Q: A tyrosine in a loop of the target, a flavodoxin domain-containing protein from Methanomicrobiaceae, meets several residues of an 86-residue minibinder.

Target: MNNRILVIYATKYGATEGIATAIAEGLRKQGREVDVRNVKDVFDITGYSAVIIGSPIYYGKVLPELVAFVSLHKNMLHEIPVIGFLSGYSLLDISPEKKQAASAAFDQILEHIELRDIGYFAGKISEEHLSFKDKAVMKIIGAKPGDYRNREAAVIWAQGLIDLCLLQL

Starting binder: SMTMLEKIINFLKEVKEEFGSDVDLDGLETEEDVINAIKRLKKSIAGKPGSDEMAVVFDFLLEIVEMMKDGKKDEAEAELMFAVPD

In silico complex, binder last:
């Protein structure tokens, strides 16, 4: 009963869902019951022993619907472990310095709650969704279209979270 | 290896060549130098095919480099580095 975990993801074009399902697989391999939900479909978090929240980084921030969700549910989120994850192309070759820069994407979340850990995962860039400005940014940072997600990294990271879920309030 | 300011400078040089601008982009070292270069290049290419779309990019880069100049380099780099859509 007290091993139910909710994995919540925000996404713009769907790539972050794949990371969320890999995280759920890792937790299930460790004996946990896991629900995976798009943040826009989550209305009630009653009955979960821990929550994992994730978003792509877009212009240095998590998506606004994740911030709104956390603001709405902050009283309940204070009572259980909350863990974050981020996706983005620039997380492909993550260093301690890049982790520090990327973690600022959670600043608006951190105004409301604490996060016990943050996972950092490479994302996906689809040509069909790129504006002129997106293409210019990609040229500046040296990014190319492609699916850079590493499912195995997300599974392994999630398997290591078991101790965080055991630290129930 | 290359700083974010250097990456922006290289991008400006590519835009200069693409649009055939005469703006001098040599010797840019500071955020203020780059801000002034973006403004000059934006004016130089105005009215040419594709310049309206490029002006949107320049306005974004001006915001980024202004943040860097104001001591918000980590925030500016994060905004640029993570501007690519999911």
């Amino acid at each position: 009963m007290n091993n139910r975990i909710l994995v919540i993801y925000a996404t713009k074009y769907g790539a972050t869902e794949g990371i969320a399902t890999a995280i759920a697989e890792g937790l299930r391999k460790q004996g946990r019951e896991v629900d995976v939900r798009n943040v826009k479909d989550v209305f009630d978090i009653t009955g979960y022993s821990a929550v994992i929240i994730g978003s792509p980084i877009y212009y240095g921030k998590v998506l606004p619907e994740l911030v709104a969700f956390v603001s709405l549910h902050k009283n309940m989120l204070h009572e259980i472990p909350v863990i974050g994850f981020l996706s983005g192309y620039s997380l492909l070759d993550i260093s301690p310095e890049k982790k520090q820069a990327a973690s600022a994407a959670f600043d608006q979340i951190l105004e409301h709650i604490e996060l016990r850990d943050i996972g950092y995962f490479a994302g996906k860039i689809s040509e069909e969704h790129l504006s002129f400005k997106d293409k210019a940014v990609m040229k500046i940072i040296g990014a190319k279209p492609g699916d850079y997600r590493n499912r195995e990294a997300a599974v392994i990271w999630a398997q290591g979270l078991i101790d965080l879920c055991l630290l129930q309030l | 290896s290359m700083t974010m300011l250097e990456k922006i400078i290289n991008f400006l040089k590519e835009v200069k060549e693409e649009f055939g601008s005469d703006v001098d982009l040599d010797g840019l070292e500071t955020e203020e130098d780059v801000i002034n270069a973006i403004k000059r290049l934006k004016k130089s290419i105005a009215g040419k095919p594709g310049s309206d779309e490029m002006a949107v990019v320049f306005d974004f880069l001006l915001e980024i480099v202004e943040m860097m100049k104001d001591g918000k380099k980590d925030e500016a780099e994060a905004e640029l580095m993570f501007a690519v859509p999911d």

How do they fit together?

A: That tyrosine, Y59, touches binder helices 3 and 4, and the binder's tail runs into neighboring loops. Binder helices 1 and 3 lie against the target helix spanning F132 to I141. All structures and outcomes here are computed by a predictive model, not measured.

Q: In binder helix 4, E79 rests against target Y59. What does E79Y do?

A: The candidate ranks far worse than the start. Y79 meets target G60 instead, and binder E53 and V57 lose target F132, suggesting that the ring is accommodated at a cost elsewhere.

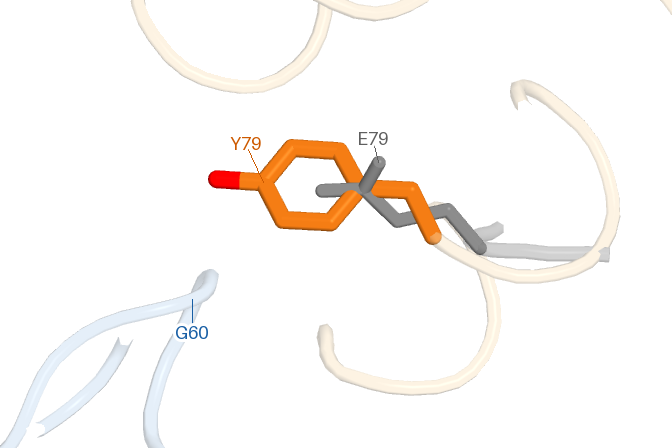
E79Y beside target G60, with the old binder overlaid on the new pose: old side chain gray, new orange, target blue. Here and below, any dashes link polar atoms that lie close in one sampled model; only those that persist from model to model count as bonds in the text.

Q: F60, in binder helix 3, touches target Y59, K133 and V137. What about F60D?

A: Predicted affinity holds steady. D60 forms a salt bridge with K133, which may offset the lost ring packing. The start remains the running best.

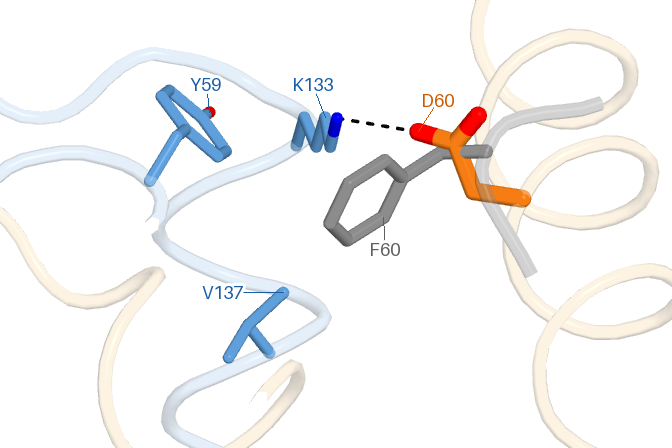
F60D with target Y59, K133 and V137.

Q: Binder L61 in helix 3 contacts target I140, and L80 in helix 4 contacts target V137. Suppose L61I and L80A come together?

A: The pair ranks worse. I61 has no stable contact, and A80 only grazes target I141. Lost hydrophobic packing is a plausible cause, but neither substitution can be blamed individually.

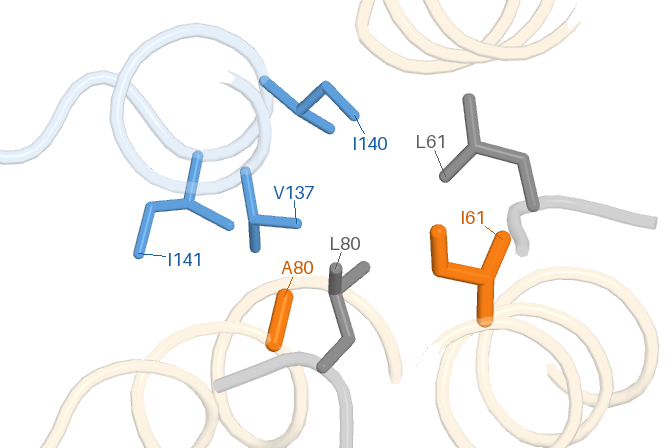
L61I and L80A with target V137, I140 and I141.

Q: V56, in binder helix 3, just brushes target K133. How does V56R fare?

A: It ranks about the same and is not kept. R56 finds no lasting partner, so this position probably contributes little.

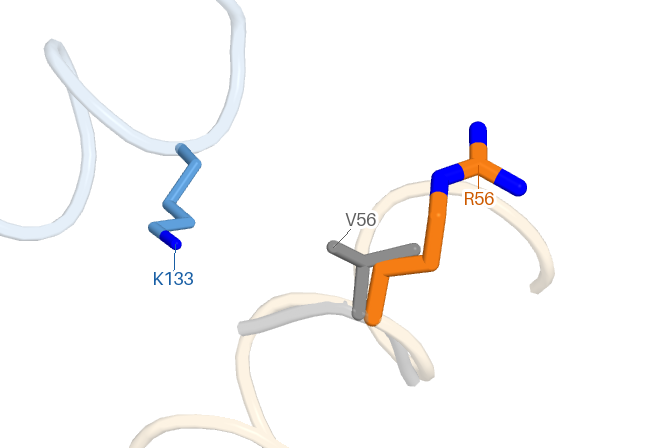
V56R near target K133.

Q: Binder M81, in helix 4, lies against target S90 and hydrogen-bonds to it through the backbone. And M81F?

A: Predicted affinity is essentially unchanged, so methionine stays. F81 retains both interactions and adds target K98 and I141, but those contacts bring no evident gain.

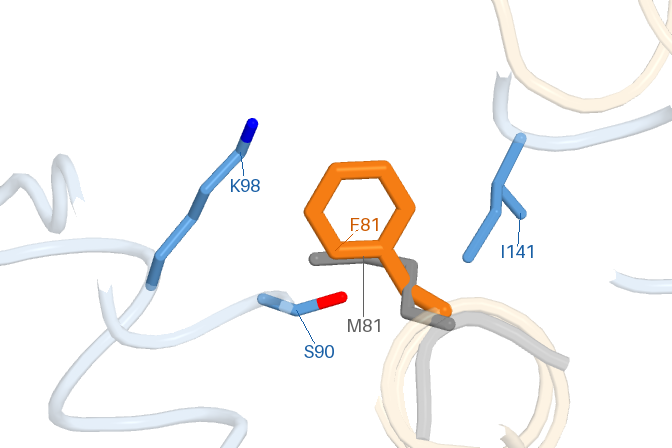
M81F with target S90, K98 and I141.

Q: What if binder F60, against target Y59, K133 and V137, undergoes F60P?

A: That is expected to reduce affinity. P60 scarcely reaches K133. Unlike aspartate, proline offers no salt bridge in exchange for the ring, and it may distort helix 3.

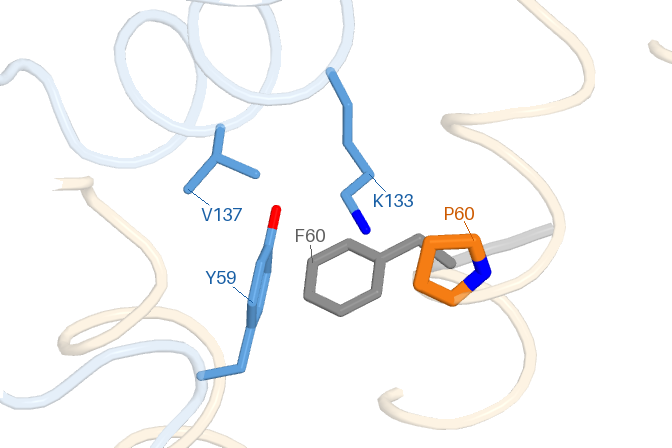
F60P with target Y59, K133 and V137.

Q: V57, in binder helix 3, sits against target F132, K133 and A136. What follows from V57Q?

A: Predicted affinity falls. Q57 hydrogen-bonds to the F132 backbone and still touches F132 and A136, but loses K133. A compact nonpolar group seems to suit this patch better than a longer amide.

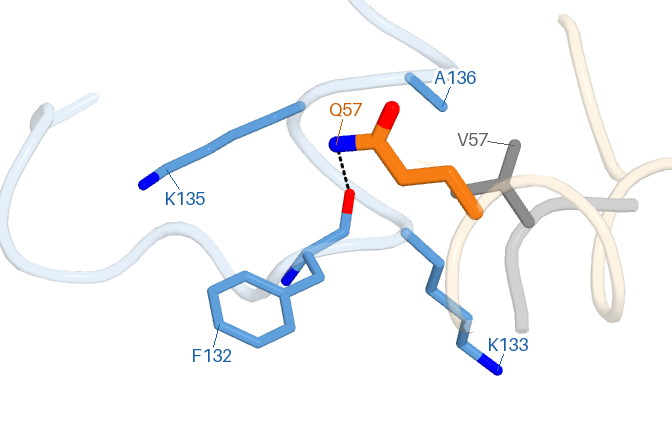
V57Q with target F132, K133, K135 and A136.

Q: And V56L, where the binder's valine skims target K133?

A: The ranking hardly moves, and valine stays. Like arginine, leucine makes no steady contact, consistent with a position outside the working interface.

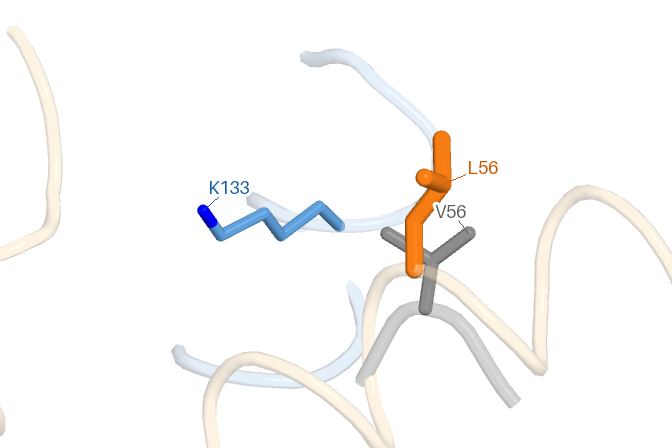
V56L near target K133.

Q: Binder L80 leans on target V137. How does L80F do?

A: It ranks worse. F80 touches target V137, I140 and I141, but binder A83 loses V137 and binder F11 loses target K139. The larger ring may displace its neighbors.

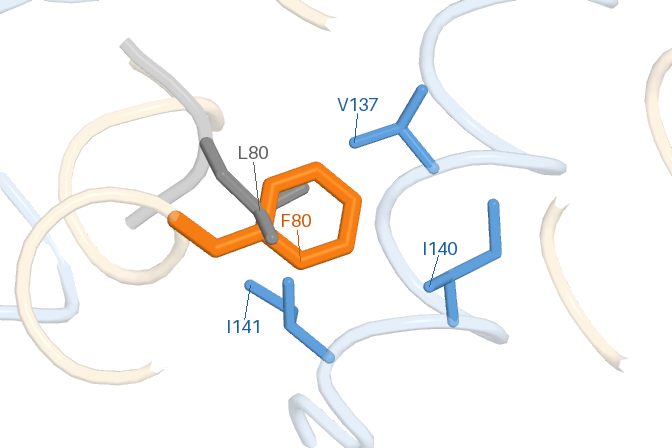
L80F with target V137, I140 and I141.

Q: E14, in binder helix 1, forms a salt bridge with target K139, while V84 in the tail touches target I125 and M138. What about E14M with V84I?

A: This candidate ranks better and becomes the running best. M14 packs against K139, and I84 adds target V137 to valine's contacts. Binder D86 also gains a backbone hydrogen bond with target Y13. Fuller hydrophobic packing may help, though the two substitutions cannot be credited separately.

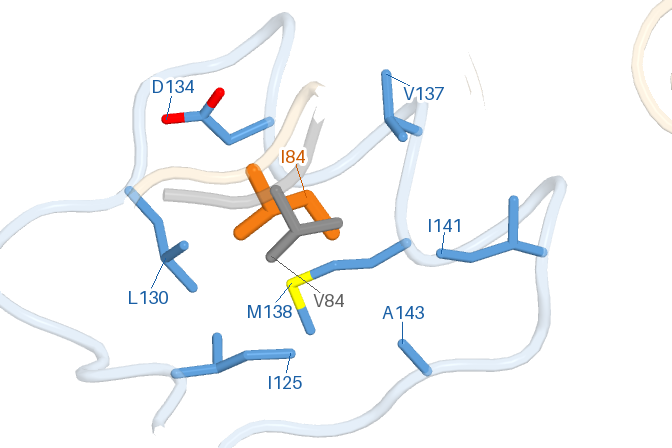
V84I among target I125, V137, M138 and nearby residues.

Q: The binder's terminal D86 now hydrogen-bonds to the backbones of target Y13, G88 and K124 and touches G123. What does D86Q do?

A: Predicted affinity rises, and the substitution joins the running best. Q86 makes backbone-to-backbone hydrogen bonds with target K12 and Y13, bonds to the backbones of Y89 and K124, and packs along G88, Y89, G123 and K124. Glutamine is longer and can both donate and accept hydrogen bonds, which probably suits a pocket lined with backbone groups.

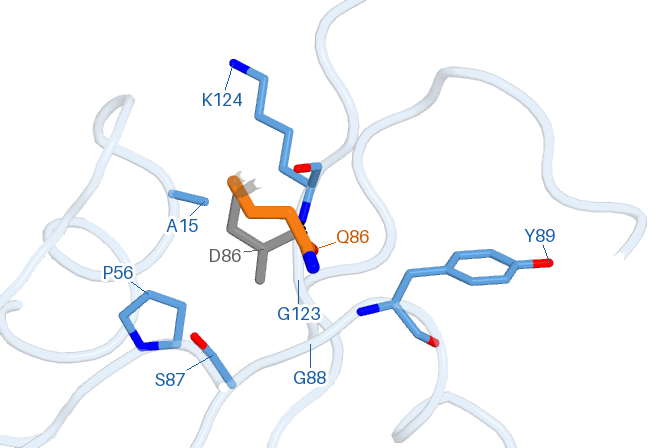
D86Q among target G88, Y89, G123, K124 and nearby residues.

Q: L25, in a binder loop, has no regular contact with the target. What comes of L25V?

A: Predicted affinity stays level, so it is not carried forward. V25 likewise makes no stable contact, which likely explains the indifference.

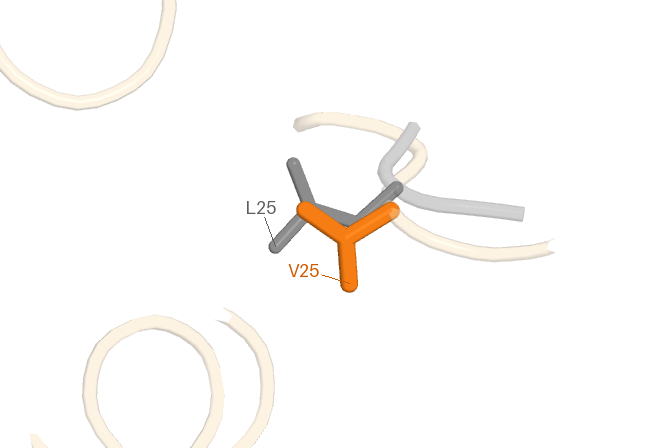
L25V, with no target residue close enough to draw.

Q: Binder M14 rests on target K139. And M14F?

A: It ranks about equally, and M14 remains. F14 also packs against K139, so either side chain seems able to cover the lysine's hydrocarbon stem.

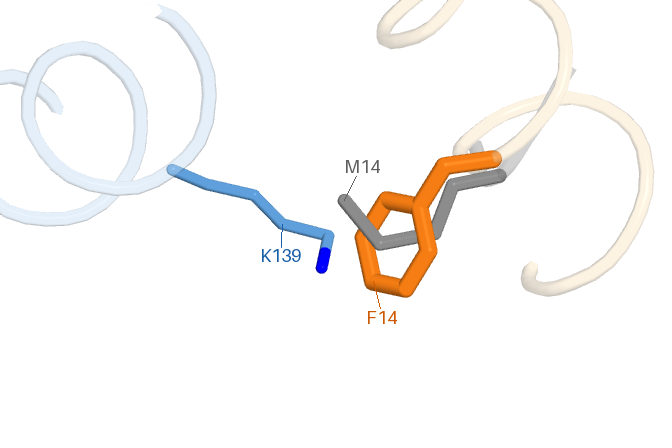
M14F with target K139.

Q: Binder L80 still contacts target V137. How does L80F fare in the current running best?

A: It is expected to reduce affinity sharply. The pose shifts: F80 touches target I140 and I141 but not V137, and binder E53 and M54 lose target F132. Again the ring appears too bulky for the existing fit.

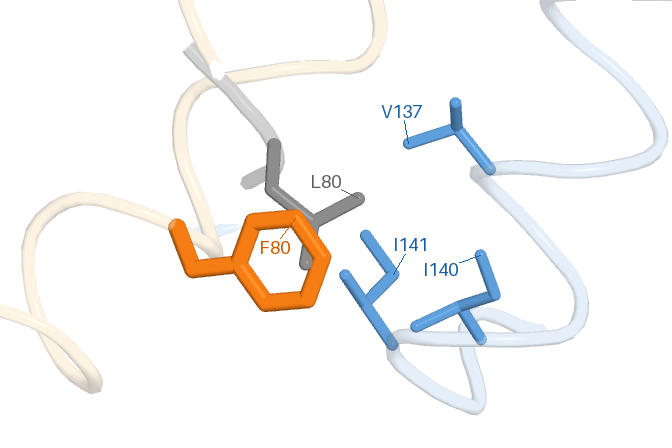
L80F with target V137, I140 and I141.

Q: What about L80R, at that same binder contact with target V137?

A: Predicted affinity falls steeply. R80 lies against target A101 and A102, hydrogen-bonding to the A101 backbone, while binder M81 loses target S90 and I141. A long, charged side chain is probably ill suited to the nonpolar V137 patch.

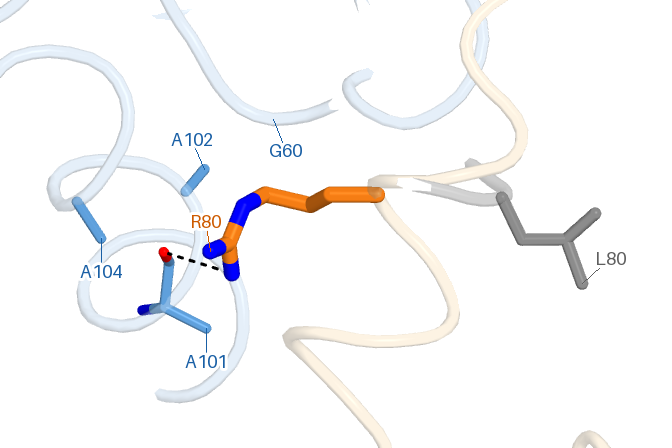
L80R with target G60, A101, A102 and A104, the old binder overlaid on the new pose.

Q: Binder E79 still touches target Y59. What does E79Y do in this background?

A: It ranks better and is kept. Y79 now stays on Y59, while binder F60 gains target K133 and binder L80 gains target I141. The same substitution ranked far worse in the starting design. Perhaps the intervening substitutions steady the pose enough for the two rings to meet, though the contacts do not establish that.

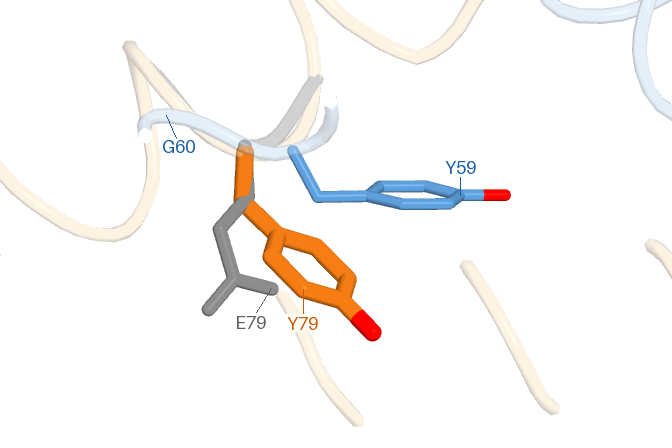
E79Y with target Y59 and G60.

Q: Which design is best overall?

A: The one carrying E14M, E79Y, V84I and D86Q. It ranks far better than the start, and its interface is predicted with confidence.

Final binder: SMTMLEKIINFLKMVKEEFGSDVDLDGLETEEDVINAIKRLKKSIAGKPGSDEMAVVFDFLLEIVEMMKDGKKDEAEAYLMFAIPQ

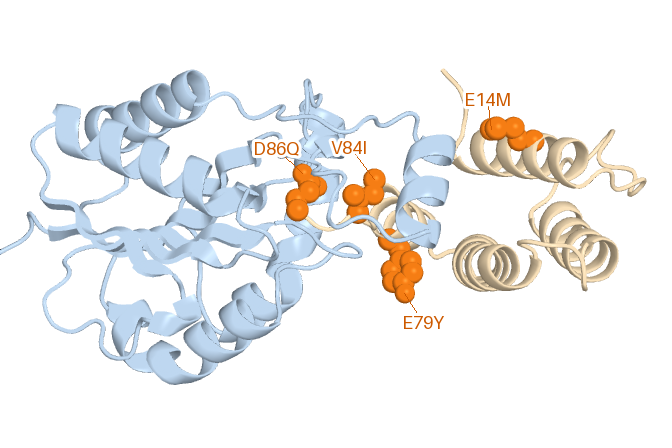
The final complex, with the target pale blue, the binder pale orange and the changed side chains as orange spheres.

Q: What does this target want from a binder?

A: The predictions favor nonpolar packing along the target's F132 to I141 helix, with compact valine at binder position 57 and leucine at 80. Binder F11 and L61 cover target I140, though neither is varied alone.

They also favor a closely fitted helix 4 and tail. Binder F82, never varied, packs against target I57, S90 and L91 and pairs its backbone with Y59. Isoleucine at binder 84, introduced alongside M14, meets target I125, V137 and M138, and glutamine at 86 hydrogen-bonds to the target's backbone. Tyrosine at binder 79 is favored only in the improved background, where it reaches target Y59.

Binder positions 25 and 56 tolerate the substitutions tried, 14 and 81 accept methionine or phenylalanine, and 60 accepts phenylalanine or aspartate. The predictions argue against proline at 60, glutamine at 57, phenylalanine or arginine at 80, and L61I paired with L80A.